Engineering an antibody Fv against a streptococcal RelE/ParE family toxin

A surface that mixes charged and nonpolar groups poses a chemical problem: a binder must cover the nonpolar patches while giving each charge it buries a partner to replace water. The target here, a type II toxin-antitoxin system RelE/ParE family toxin from Streptococcus, presents such a surface across its helices and strands. All structures, and every judgment that a substitution raises, lowers or preserves binding, come from computation rather than measurement.

The target sequence is MNFILYDEEEFKEYLETLPIKVRARVLALIDVIEEIGLVEAMNKGWVSKLGNNLYEIRLEMNGLFPRAIFFKVAVKHSNAGPEYVITNVFSKKTNKTPKTEISKAIGRRRRYTKLY

The starting Fv is VH: DVQLQESGPSLVKPSQTLSLTCSVTGDSITGGYWSWIRKFPGNRLEYMGYVSNRRNKYYNPSLKSRISITRDTSKNQYYLDLNSVTTEDTATYYCANLKRGYWGQGTLVTVSA VL: DIVLTQSPATLSVTPGNSVSLSCRASQSIFPSLHWYQQKSHESPRLLIKFAGQRESGIPSRFSGSGSGTDFTLSINSVETEDFGMYFCQQKNLWGYTFGGGTKLEIK

Folding the sequences together gives this model.
Amino acid sequence: MNFILYDEEEFKEYLETLPIKVRARVLALIDVIEEIGLVEAMNKGWVSKLGNNLYEIRLEMNGLFPRAIFFKVAVKHSNAGPEYVITNVFSKKTNKTPKTEISKAIGRRRRYTKLY
Amino acid sequence: DVQLQESGPSLVKPSQTLSLTCSVTGDSITGGYWSWIRKFPGNRLEYMGYVSNRRNKYYNPSLKSRISITRDTSKNQYYLDLNSVTTEDTATYYCANLKRGYWGQGTLVTVSA
Amino acid sequence: DIVLTQSPATLSVTPGNSVSLSCRASQSIFPSLHWYQQKSHESPRLLIKFAGQRESGIPSRFSGSGSGTDFTLSINSVETEDFGMYFCQQKNLWGYTFGGGTKLEIK
């Protein structure tokens, strides 16, 4: 699977708030998920389905809980396989994905689909 | 059956812009990350940057004010522009898609008066 | 931000002998460390992905290992076609980082 960042500067800014070791681990996890694919990543518990073409990457490290929400691109014409867009990243504070982050992801998915 | 081919001048004068084209056959550039990488005379590799789409580009901070990577999906080509070159920019330049394992043959560009 | 330090810079070996090449990362990146080979007049070729996963078509004499910040590429019984440059590589936030390279040359 192939990840595209909706907003690279926002993603960078979030990662810079993390300890260097946690930051490196988030990037490594995304790299591994791209290699093994969506089904295997879900089987390993690294990705959860949020419903309505939304997914969440999950990491727990050093008492921190980084999360990334992504969606699958509906139209595909490349030999590279399916593409996915990471809409937003955040640190989880509770057991539930914040509704504000889900709303942000839905809005960005709508805008991305209209532009691309 | 996928090919990446670099093209452009082999000699560029200092202070000019180095402009290269990567022509891609056998796969579409509309998806994925399309990169430029260079190898200096001492065999050191430098990752220069990528283009994915209009909003998803990366440039190595060491080159940030001098580099531009663009694409033309109708020609299935992407481009490197490196401004204000010096003799230190003499290198073999590769186009590549590292995730998909594609590399061009490389083109030597010499920067000399 | 991540620096990859390869050692030694040059390694001289007689064909048939085994060698190990070192790559050290400035911070923990396991398993996201990959190895490339570049022979004279050729483009770089991926050998090992994710520290220890051999790419399809790569001979079994190539193997990778590592943890945290320390990674090793091993070549069992070096063959004459193995001489050239070897680079470790990782994906960072903004792109890719290569190590400085190790030149493997005939002794």

Numbering runs sequentially along each chain, without an antibody numbering scheme. Antibody residues are labelled heavy-chain or light-chain, and unlabelled residues belong to the toxin. At the outset, the light chain lies against the helical surface bearing Asp31, Glu34 and Glu35, while the heavy chain reaches Phe3, Glu8 and the region from Asn79 to Glu83. Each mutant is built on and compared with the reference, the best design so far, which is initially the starting Fv.

Carrying light-chain L93R, the Fv is predicted to bind far more weakly than the reference. The leucine, in CDR-L3, rests on Phe11 and Leu27, whereas the arginine mutant yields no reliable model of the complex. A charged guanidinium group probably suits this nonpolar patch poorly, and the leucine stays.

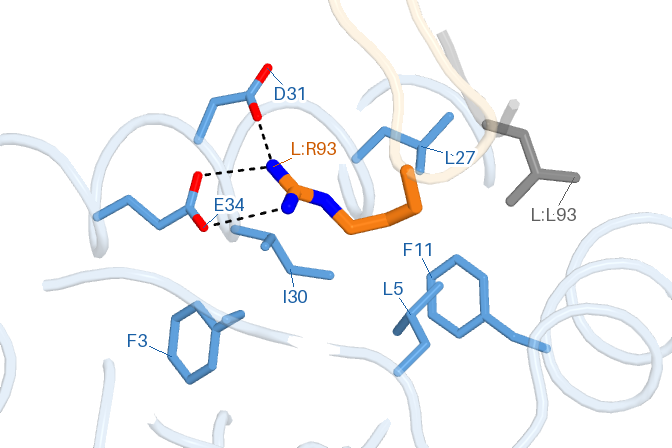
Light-chain L93R is shown near Phe11 and Leu27, with the old side chain gray, the new one orange and toxin residues blue. In every panel, a dashed line is a polar contact in that particular model; only those that persist from model to model count as bonds in the text.

With heavy-chain G26A and R100E in place, predicted binding is about the same. The glycine in CDR-H1 makes a backbone hydrogen bond to Asn79, which the alanine only grazes. In CDR-H3, glutamate lies against Ala80 as arginine does, suggesting that this contact is indifferent to charge. Neither substitution is kept.

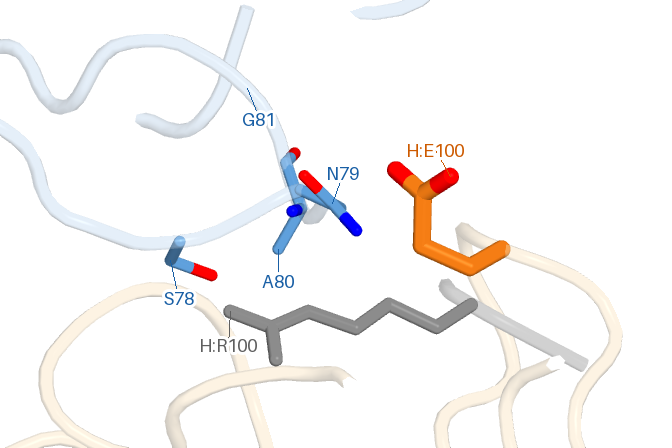
Heavy-chain R100E is shown near Asn79 and Ala80.

The next mutant combines heavy-chain R55I with light-chain W94E, and computed binding worsens greatly. In the reference, the CDR-H2 arginine brushes Leu115 and Tyr116, and the CDR-L3 tryptophan lies against Lys12. The mutant has no dependable bound arrangement, so neither substitution can be singled out, and both are discarded.

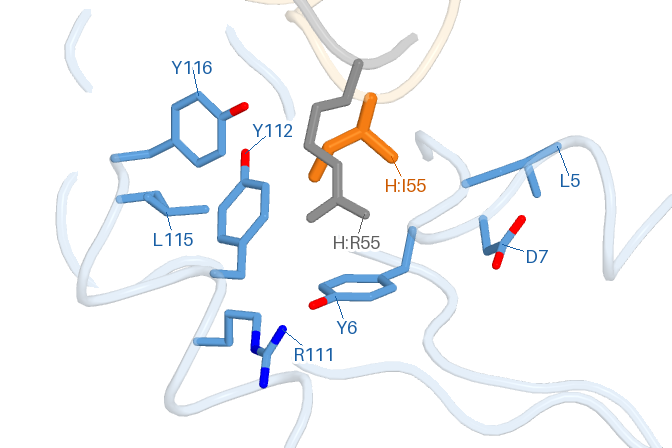
Heavy-chain R55I is shown near Leu115 and Tyr116.

After heavy-chain S52Y, predicted binding improves. The serine in CDR-H2 makes no consistent contact, but tyrosine reaches the toxin's strands, covering Ile4 and hydrogen bonding to Glu83. The larger side chain probably fills unused space. Hydrogen bonds also appear from heavy-chain Asp27 to Asn79 and from light-chain Ser32 to the Ala28 backbone. This mutant becomes the reference.

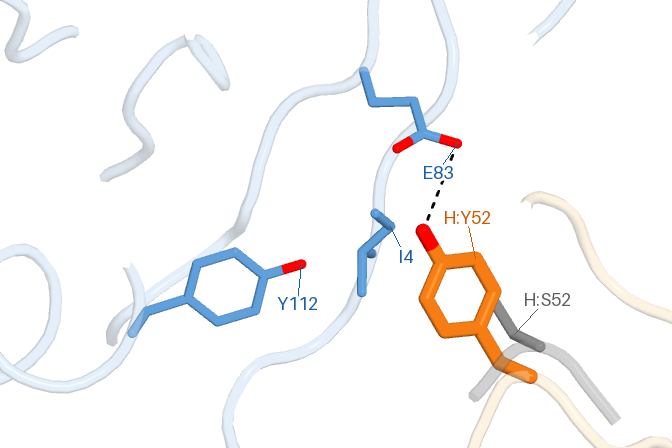
Heavy-chain S52Y is shown with Ile4, Glu83 and Tyr112.

Carrying heavy-chain Y33F, the Fv is expected to bind much as the reference does. The CDR-H1 tyrosine hydrogen bonds to the Phe3 backbone and contacts Ile4. Phenylalanine, lacking the hydroxyl, only skims Asn2 and Phe3, while heavy-chain Asn56 gains contact with Ile4. The hydrogen bond appears dispensable, but the substitution offers no gain and is not adopted.

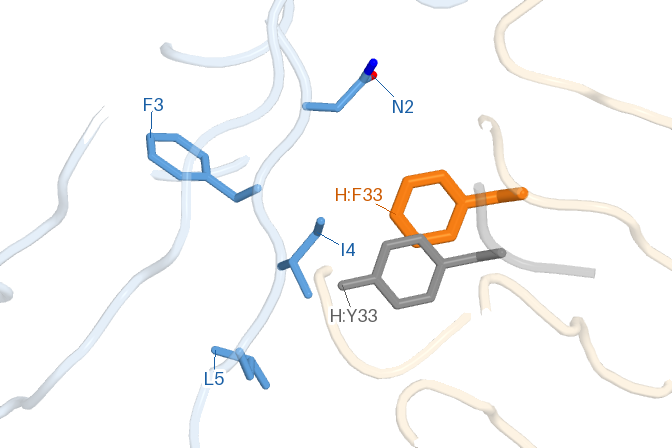
Heavy-chain Y33F is shown beside Asn2, Phe3 and Ile4.

With heavy-chain Y58T and light-chain F30Y in place, predicted binding is stronger. In CDR-H2, a tyrosine lying against Lys12 gives way to a threonine that contacts Glu8 and hydrogen bonds to it, a natural pairing of hydroxyl and carboxylate. In CDR-L1, either aromatic residue makes a backbone hydrogen bond to Arg25.

Elsewhere, heavy-chain Tyr52 settles against Glu83, heavy-chain Lys99 bonds to Asn2, and the light-chain Ser28 backbone bonds to Arg25. Light-chain Ser32 loses its bond to Ala28, and light-chain Lys91 loses a salt bridge to Asp31. The credit cannot be divided between the substitutions, and both enter the reference.

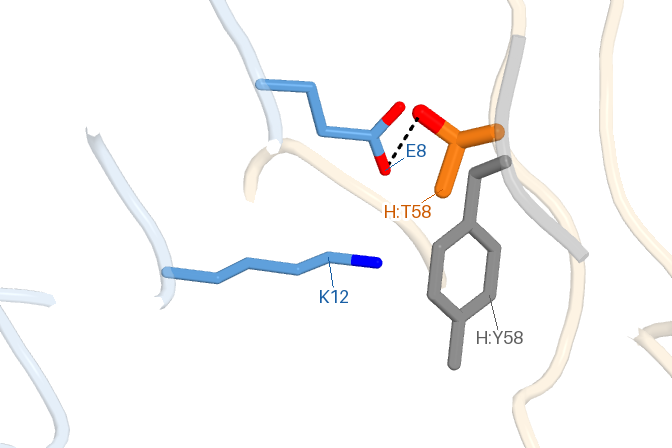
Heavy-chain Y58T is shown with Glu8 and Lys12.

Light-chain S32T and W94S come next, and computed binding falls sharply. The CDR-L1 serine fits against Ala28 and Asp31 and hydrogen bonds to Asp31, but threonine retains only the Ala28 contact. In CDR-L3, a glancing contact with Lys12 disappears. The Fv shifts on the toxin, gaining some contacts while heavy-chain Tyr33 loses its bond to Phe3 and heavy-chain Tyr52 parts from Glu83. Threonine's extra methyl group may crowd the helix, although this pair alone cannot establish that. The reference stands.

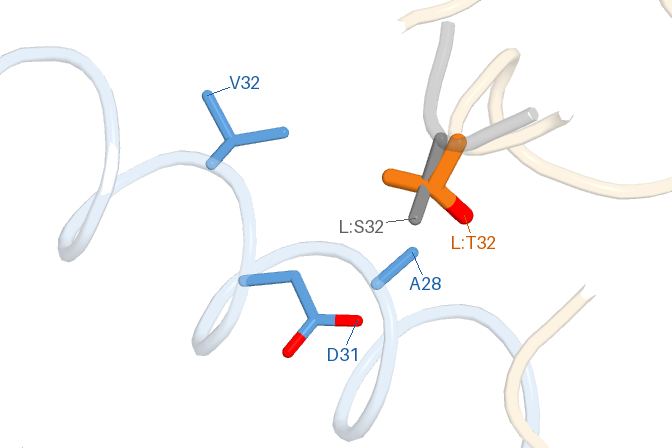
Light-chain S32T is shown with Ala28, Asp31 and Val32.

After heavy-chain R100E alone, predicted binding is essentially unchanged. The contact with Ala80 becomes marginal, and light-chain Asn92 gains one with Leu27. Tolerance of a charge reversal in both mutants implies that this CDR-H3 position contributes little. Arginine is retained.

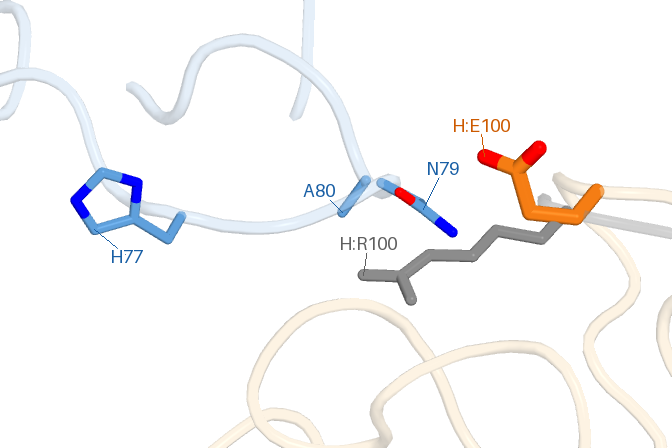
Heavy-chain R100E is shown near His77, Asn79 and Ala80.

Carrying light-chain W94S alone, the Fv is predicted to bind no differently from the reference. The faint Lys12 contact goes, as do the packing of heavy-chain Tyr52 on Glu83 and the bond from heavy-chain Lys99 to Asn2. The tryptophan stays, but its ring seems unnecessary. This points to S32T, alone or in combination, as the source of the earlier pair's large loss.

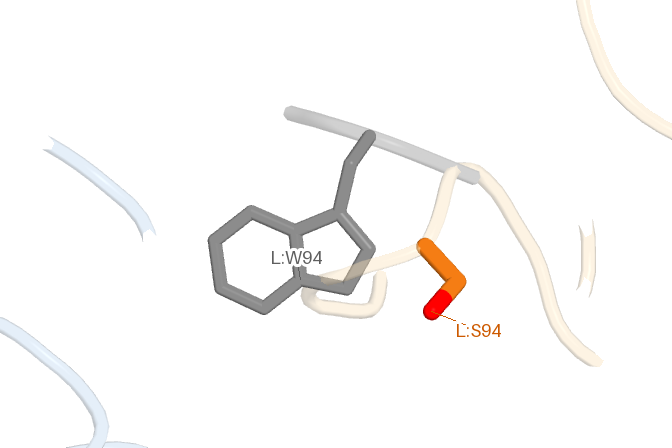
Light-chain W94S is shown with the old binder laid onto the new pose and no toxin residue close enough to draw.

With heavy-chain T58Y and light-chain N92Q in place, modelled binding is weaker. The restored tyrosine only grazes Glu8 and Lys12, giving up threonine's hydrogen bond, while the longer glutamine in CDR-L3 makes fuller contact with Leu27. Heavy-chain Lys99 loses its links to Asn2 and Glu34, and light-chain Ile2 leaves Ala24. The lost polar pairings may outweigh the added packing, and the mutant is set aside.

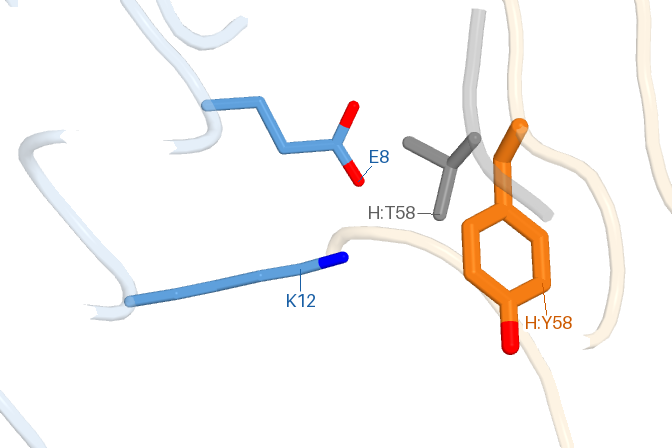
Heavy-chain T58Y is shown near Glu8 and Lys12.

Heavy-chain T58Y is then paired with heavy-chain G101N, and predicted binding worsens greatly. The tyrosine has no steady contact, and neither glycine nor asparagine at the CDR-H3 position engages the toxin. Light-chain Ser32 regains its Ala28 bond, but heavy-chain Asn56 loses the Leu5 backbone, heavy-chain Lys99 loses Glu34, and light-chain Ser28 loses Arg25. Replacing glycine may restrict the loop's shape. Both reversions are consistent with a preference for threonine, although neither isolates it, and the reference is unchanged.

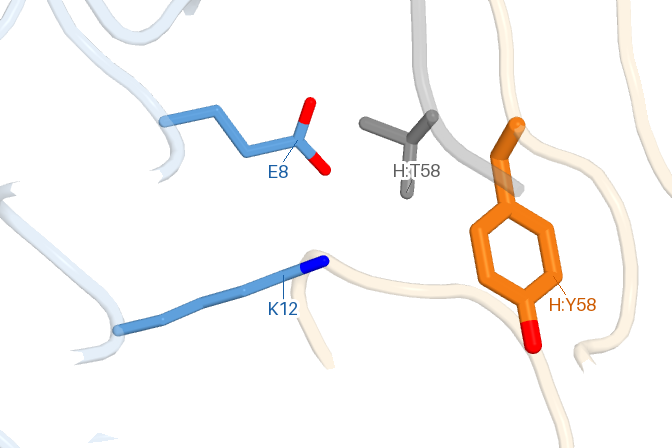
Heavy-chain T58Y in this pairing is shown with Glu8 and Lys12.

After heavy-chain K99N and light-chain S32N, expected binding is greatly reduced. In the reference, the CDR-H3 lysine bonds to the Met1 backbone and Asn2 and forms a salt bridge with Glu34, while the serine bonds to Asp31. No trustworthy complex emerges for the mutant. Asparagine lacks lysine's reach and charge and is bulkier than serine, so either substitution could be responsible. Neither is kept.

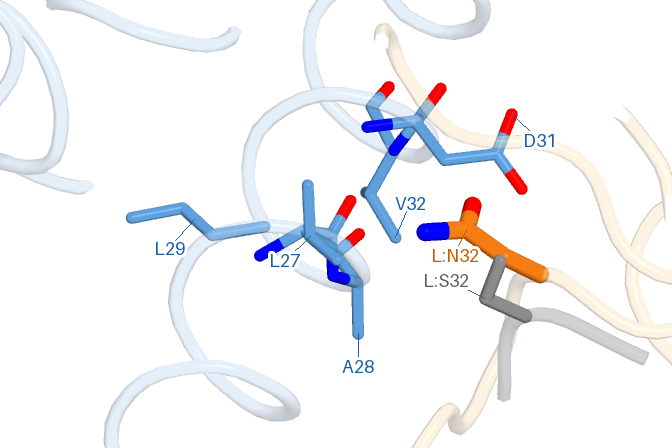
Light-chain S32N is shown near Ala28, Asp31 and Val32, with the mutant laid onto the earlier design's pose.

Carrying light-chain K91N, the Fv is predicted to be a weaker binder. The CDR-L3 lysine lies along Asp31 and forms a salt bridge with Glu34, whereas asparagine scarcely reaches Asp31. The Fv moves, bringing light-chain Pro31 onto Ala28 and light-chain Leu93 onto Lys12, but separating heavy-chain Lys99 from Met1 and Asn2. This acidic patch appears to favor a long, positive side chain, and lysine stays.

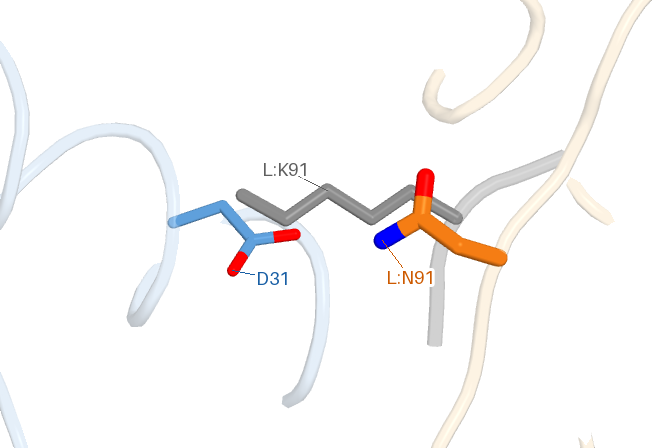
Light-chain K91N is shown beside Asp31, with the old binder laid onto the new pose.

With heavy-chain Y33P in place, computed binding is about the same. Proline makes no lasting contact, so the bond to the Phe3 backbone is lost, along with that from heavy-chain Lys99 to Asn2. As with phenylalanine, the result suggests that the tyrosine adds little. The substitution is not carried forward.

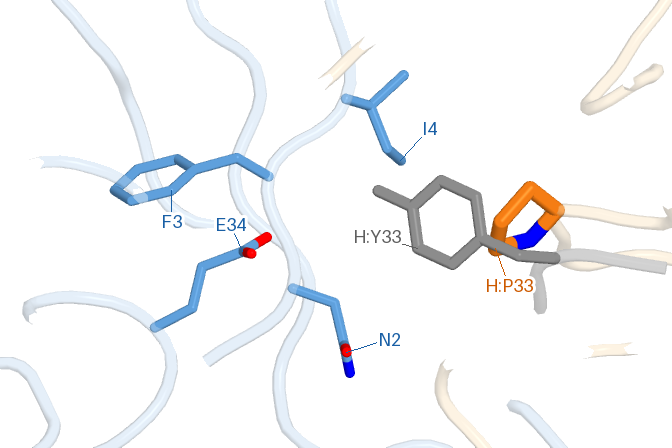
Heavy-chain Y33P is shown near Asn2, Phe3, Ile4 and Glu34.

The next substitution is heavy-chain Y52R, and predicted binding holds. Arginine keeps the Ile4 contact but trades Glu83 for a hydrogen bond to the Leu5 backbone and a salt bridge with Glu8. Heavy-chain Tyr33 switches from Phe3 to Leu5, and heavy-chain Lys99 releases Met1 and Asn2. Arginine's hydrocarbon stem may stand in for the ring against Ile4. Tyrosine remains in the reference.

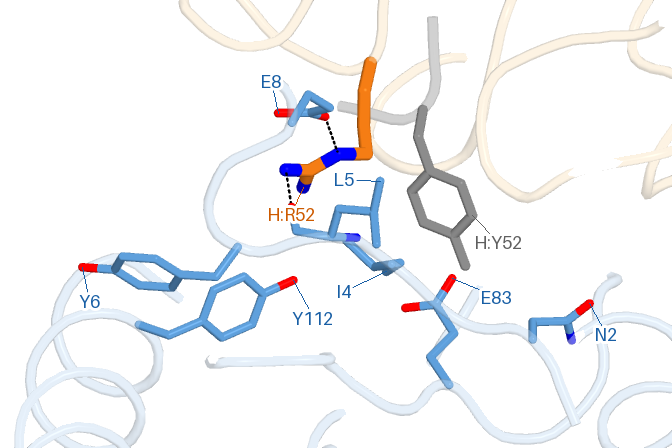
Heavy-chain Y52R is shown with Ile4, Leu5, Glu8 and Glu83.

After light-chain Y30Q, predicted binding is greatly reduced. The backbone hydrogen bond from this CDR-L1 position to Arg25 survives. Heavy-chain Tyr52 no longer packs against Glu83, and heavy-chain Lys99 loses Met1 and Asn2, but each of these losses is tolerated in other mutants. The contacts therefore do not explain the drop. The aromatic ring may support the loop's shape, and it is retained.

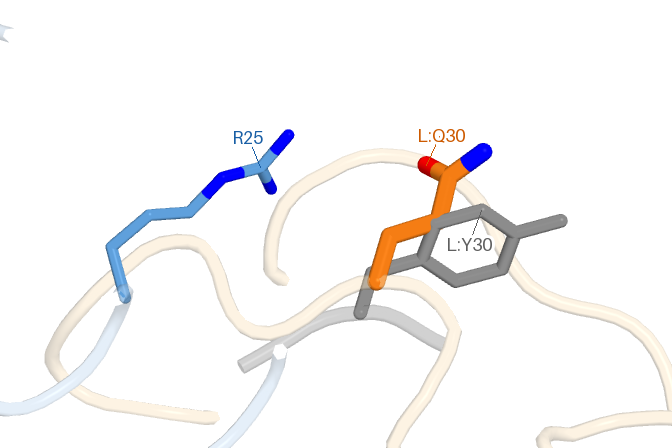
Light-chain Y30Q is shown beside Arg25.

Carrying light-chain S28Y and K49N, the Fv is expected to bind far more weakly. In CDR-L1, serine's backbone bond to Arg25 gives way to a tyrosine resting on Lys21. The framework lysine packs against Glu35 and forms a salt bridge with it, but the short, neutral asparagine hardly reaches it. Light-chain Trp94 gains contact with Leu5, while the heavy chain loses contacts with Asn2, Leu5 and Glu83. Either substitution may contribute, and both are discarded.

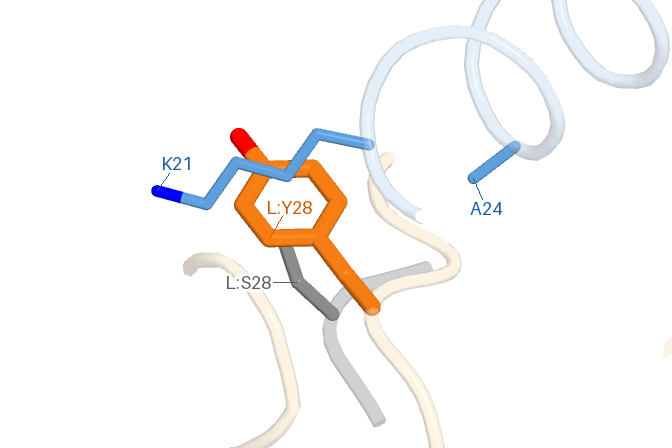
Light-chain S28Y is shown near Lys21 and Ala24, with the old binder laid onto the new pose.

With heavy-chain Y52F in place, predicted binding is about the same. Phenylalanine covers Ile4 but loses Glu83. Heavy-chain Tyr50 and Asn56 gain contact with Glu8, heavy-chain Tyr33 again switches to Leu5, and heavy-chain Lys99 releases Met1 and Asn2. Tyrosine, arginine and phenylalanine all reach Ile4 where serine does not, so this packing probably matters more than the Glu83 hydrogen bond. The reference is kept.

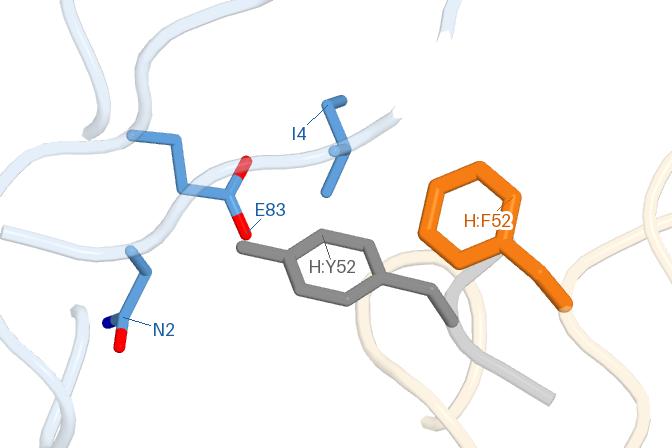
Heavy-chain Y52F is shown with Asn2, Ile4 and Glu83.

The best design overall carries heavy-chain S52Y and Y58T and light-chain F30Y. It is predicted to bind far better than the starting Fv, with moderate confidence in the modelled interface.

Its sequence is VH: DVQLQESGPSLVKPSQTLSLTCSVTGDSITGGYWSWIRKFPGNRLEYMGYVYNRRNKTYNPSLKSRISITRDTSKNQYYLDLNSVTTEDTATYYCANLKRGYWGQGTLVTVSA VL: DIVLTQSPATLSVTPGNSVSLSCRASQSIYPSLHWYQQKSHESPRLLIKFAGQRESGIPSRFSGSGSGTDFTLSINSVETEDFGMYFCQQKNLWGYTFGGGTKLEIK

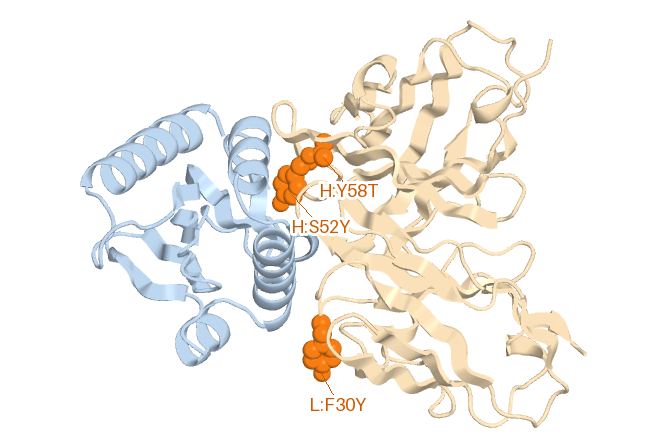
The final complex is shown with the toxin pale blue, the Fv pale orange and the side chains that differ from the start as orange spheres.

For this toxin, the predictions favor a binder that pairs with the acidic helix and covers the nearby nonpolar residues. They support lysine at light-chain 91 facing Glu34 and a small serine at light-chain 32 beside Asp31. Light-chain Lys49 and heavy-chain Lys99 also pair with Glu35 and Glu34, although each is replaced only alongside another substitution. Heavy-chain 52 calls for a side chain large enough to cover Ile4, and light-chain 30 favors an aromatic ring. Threonine at heavy-chain 58 appears to suit Glu8, though its effect is never isolated.

The predictions argue against arginine in place of light-chain Leu93, glutamine at light-chain 30, short neutral replacements for the interface lysines and, less directly, added bulk at light-chain 32. Heavy-chain 33 and 100 and light-chain 94 tolerate the single substitutions tried, so they appear to carry less of the interface.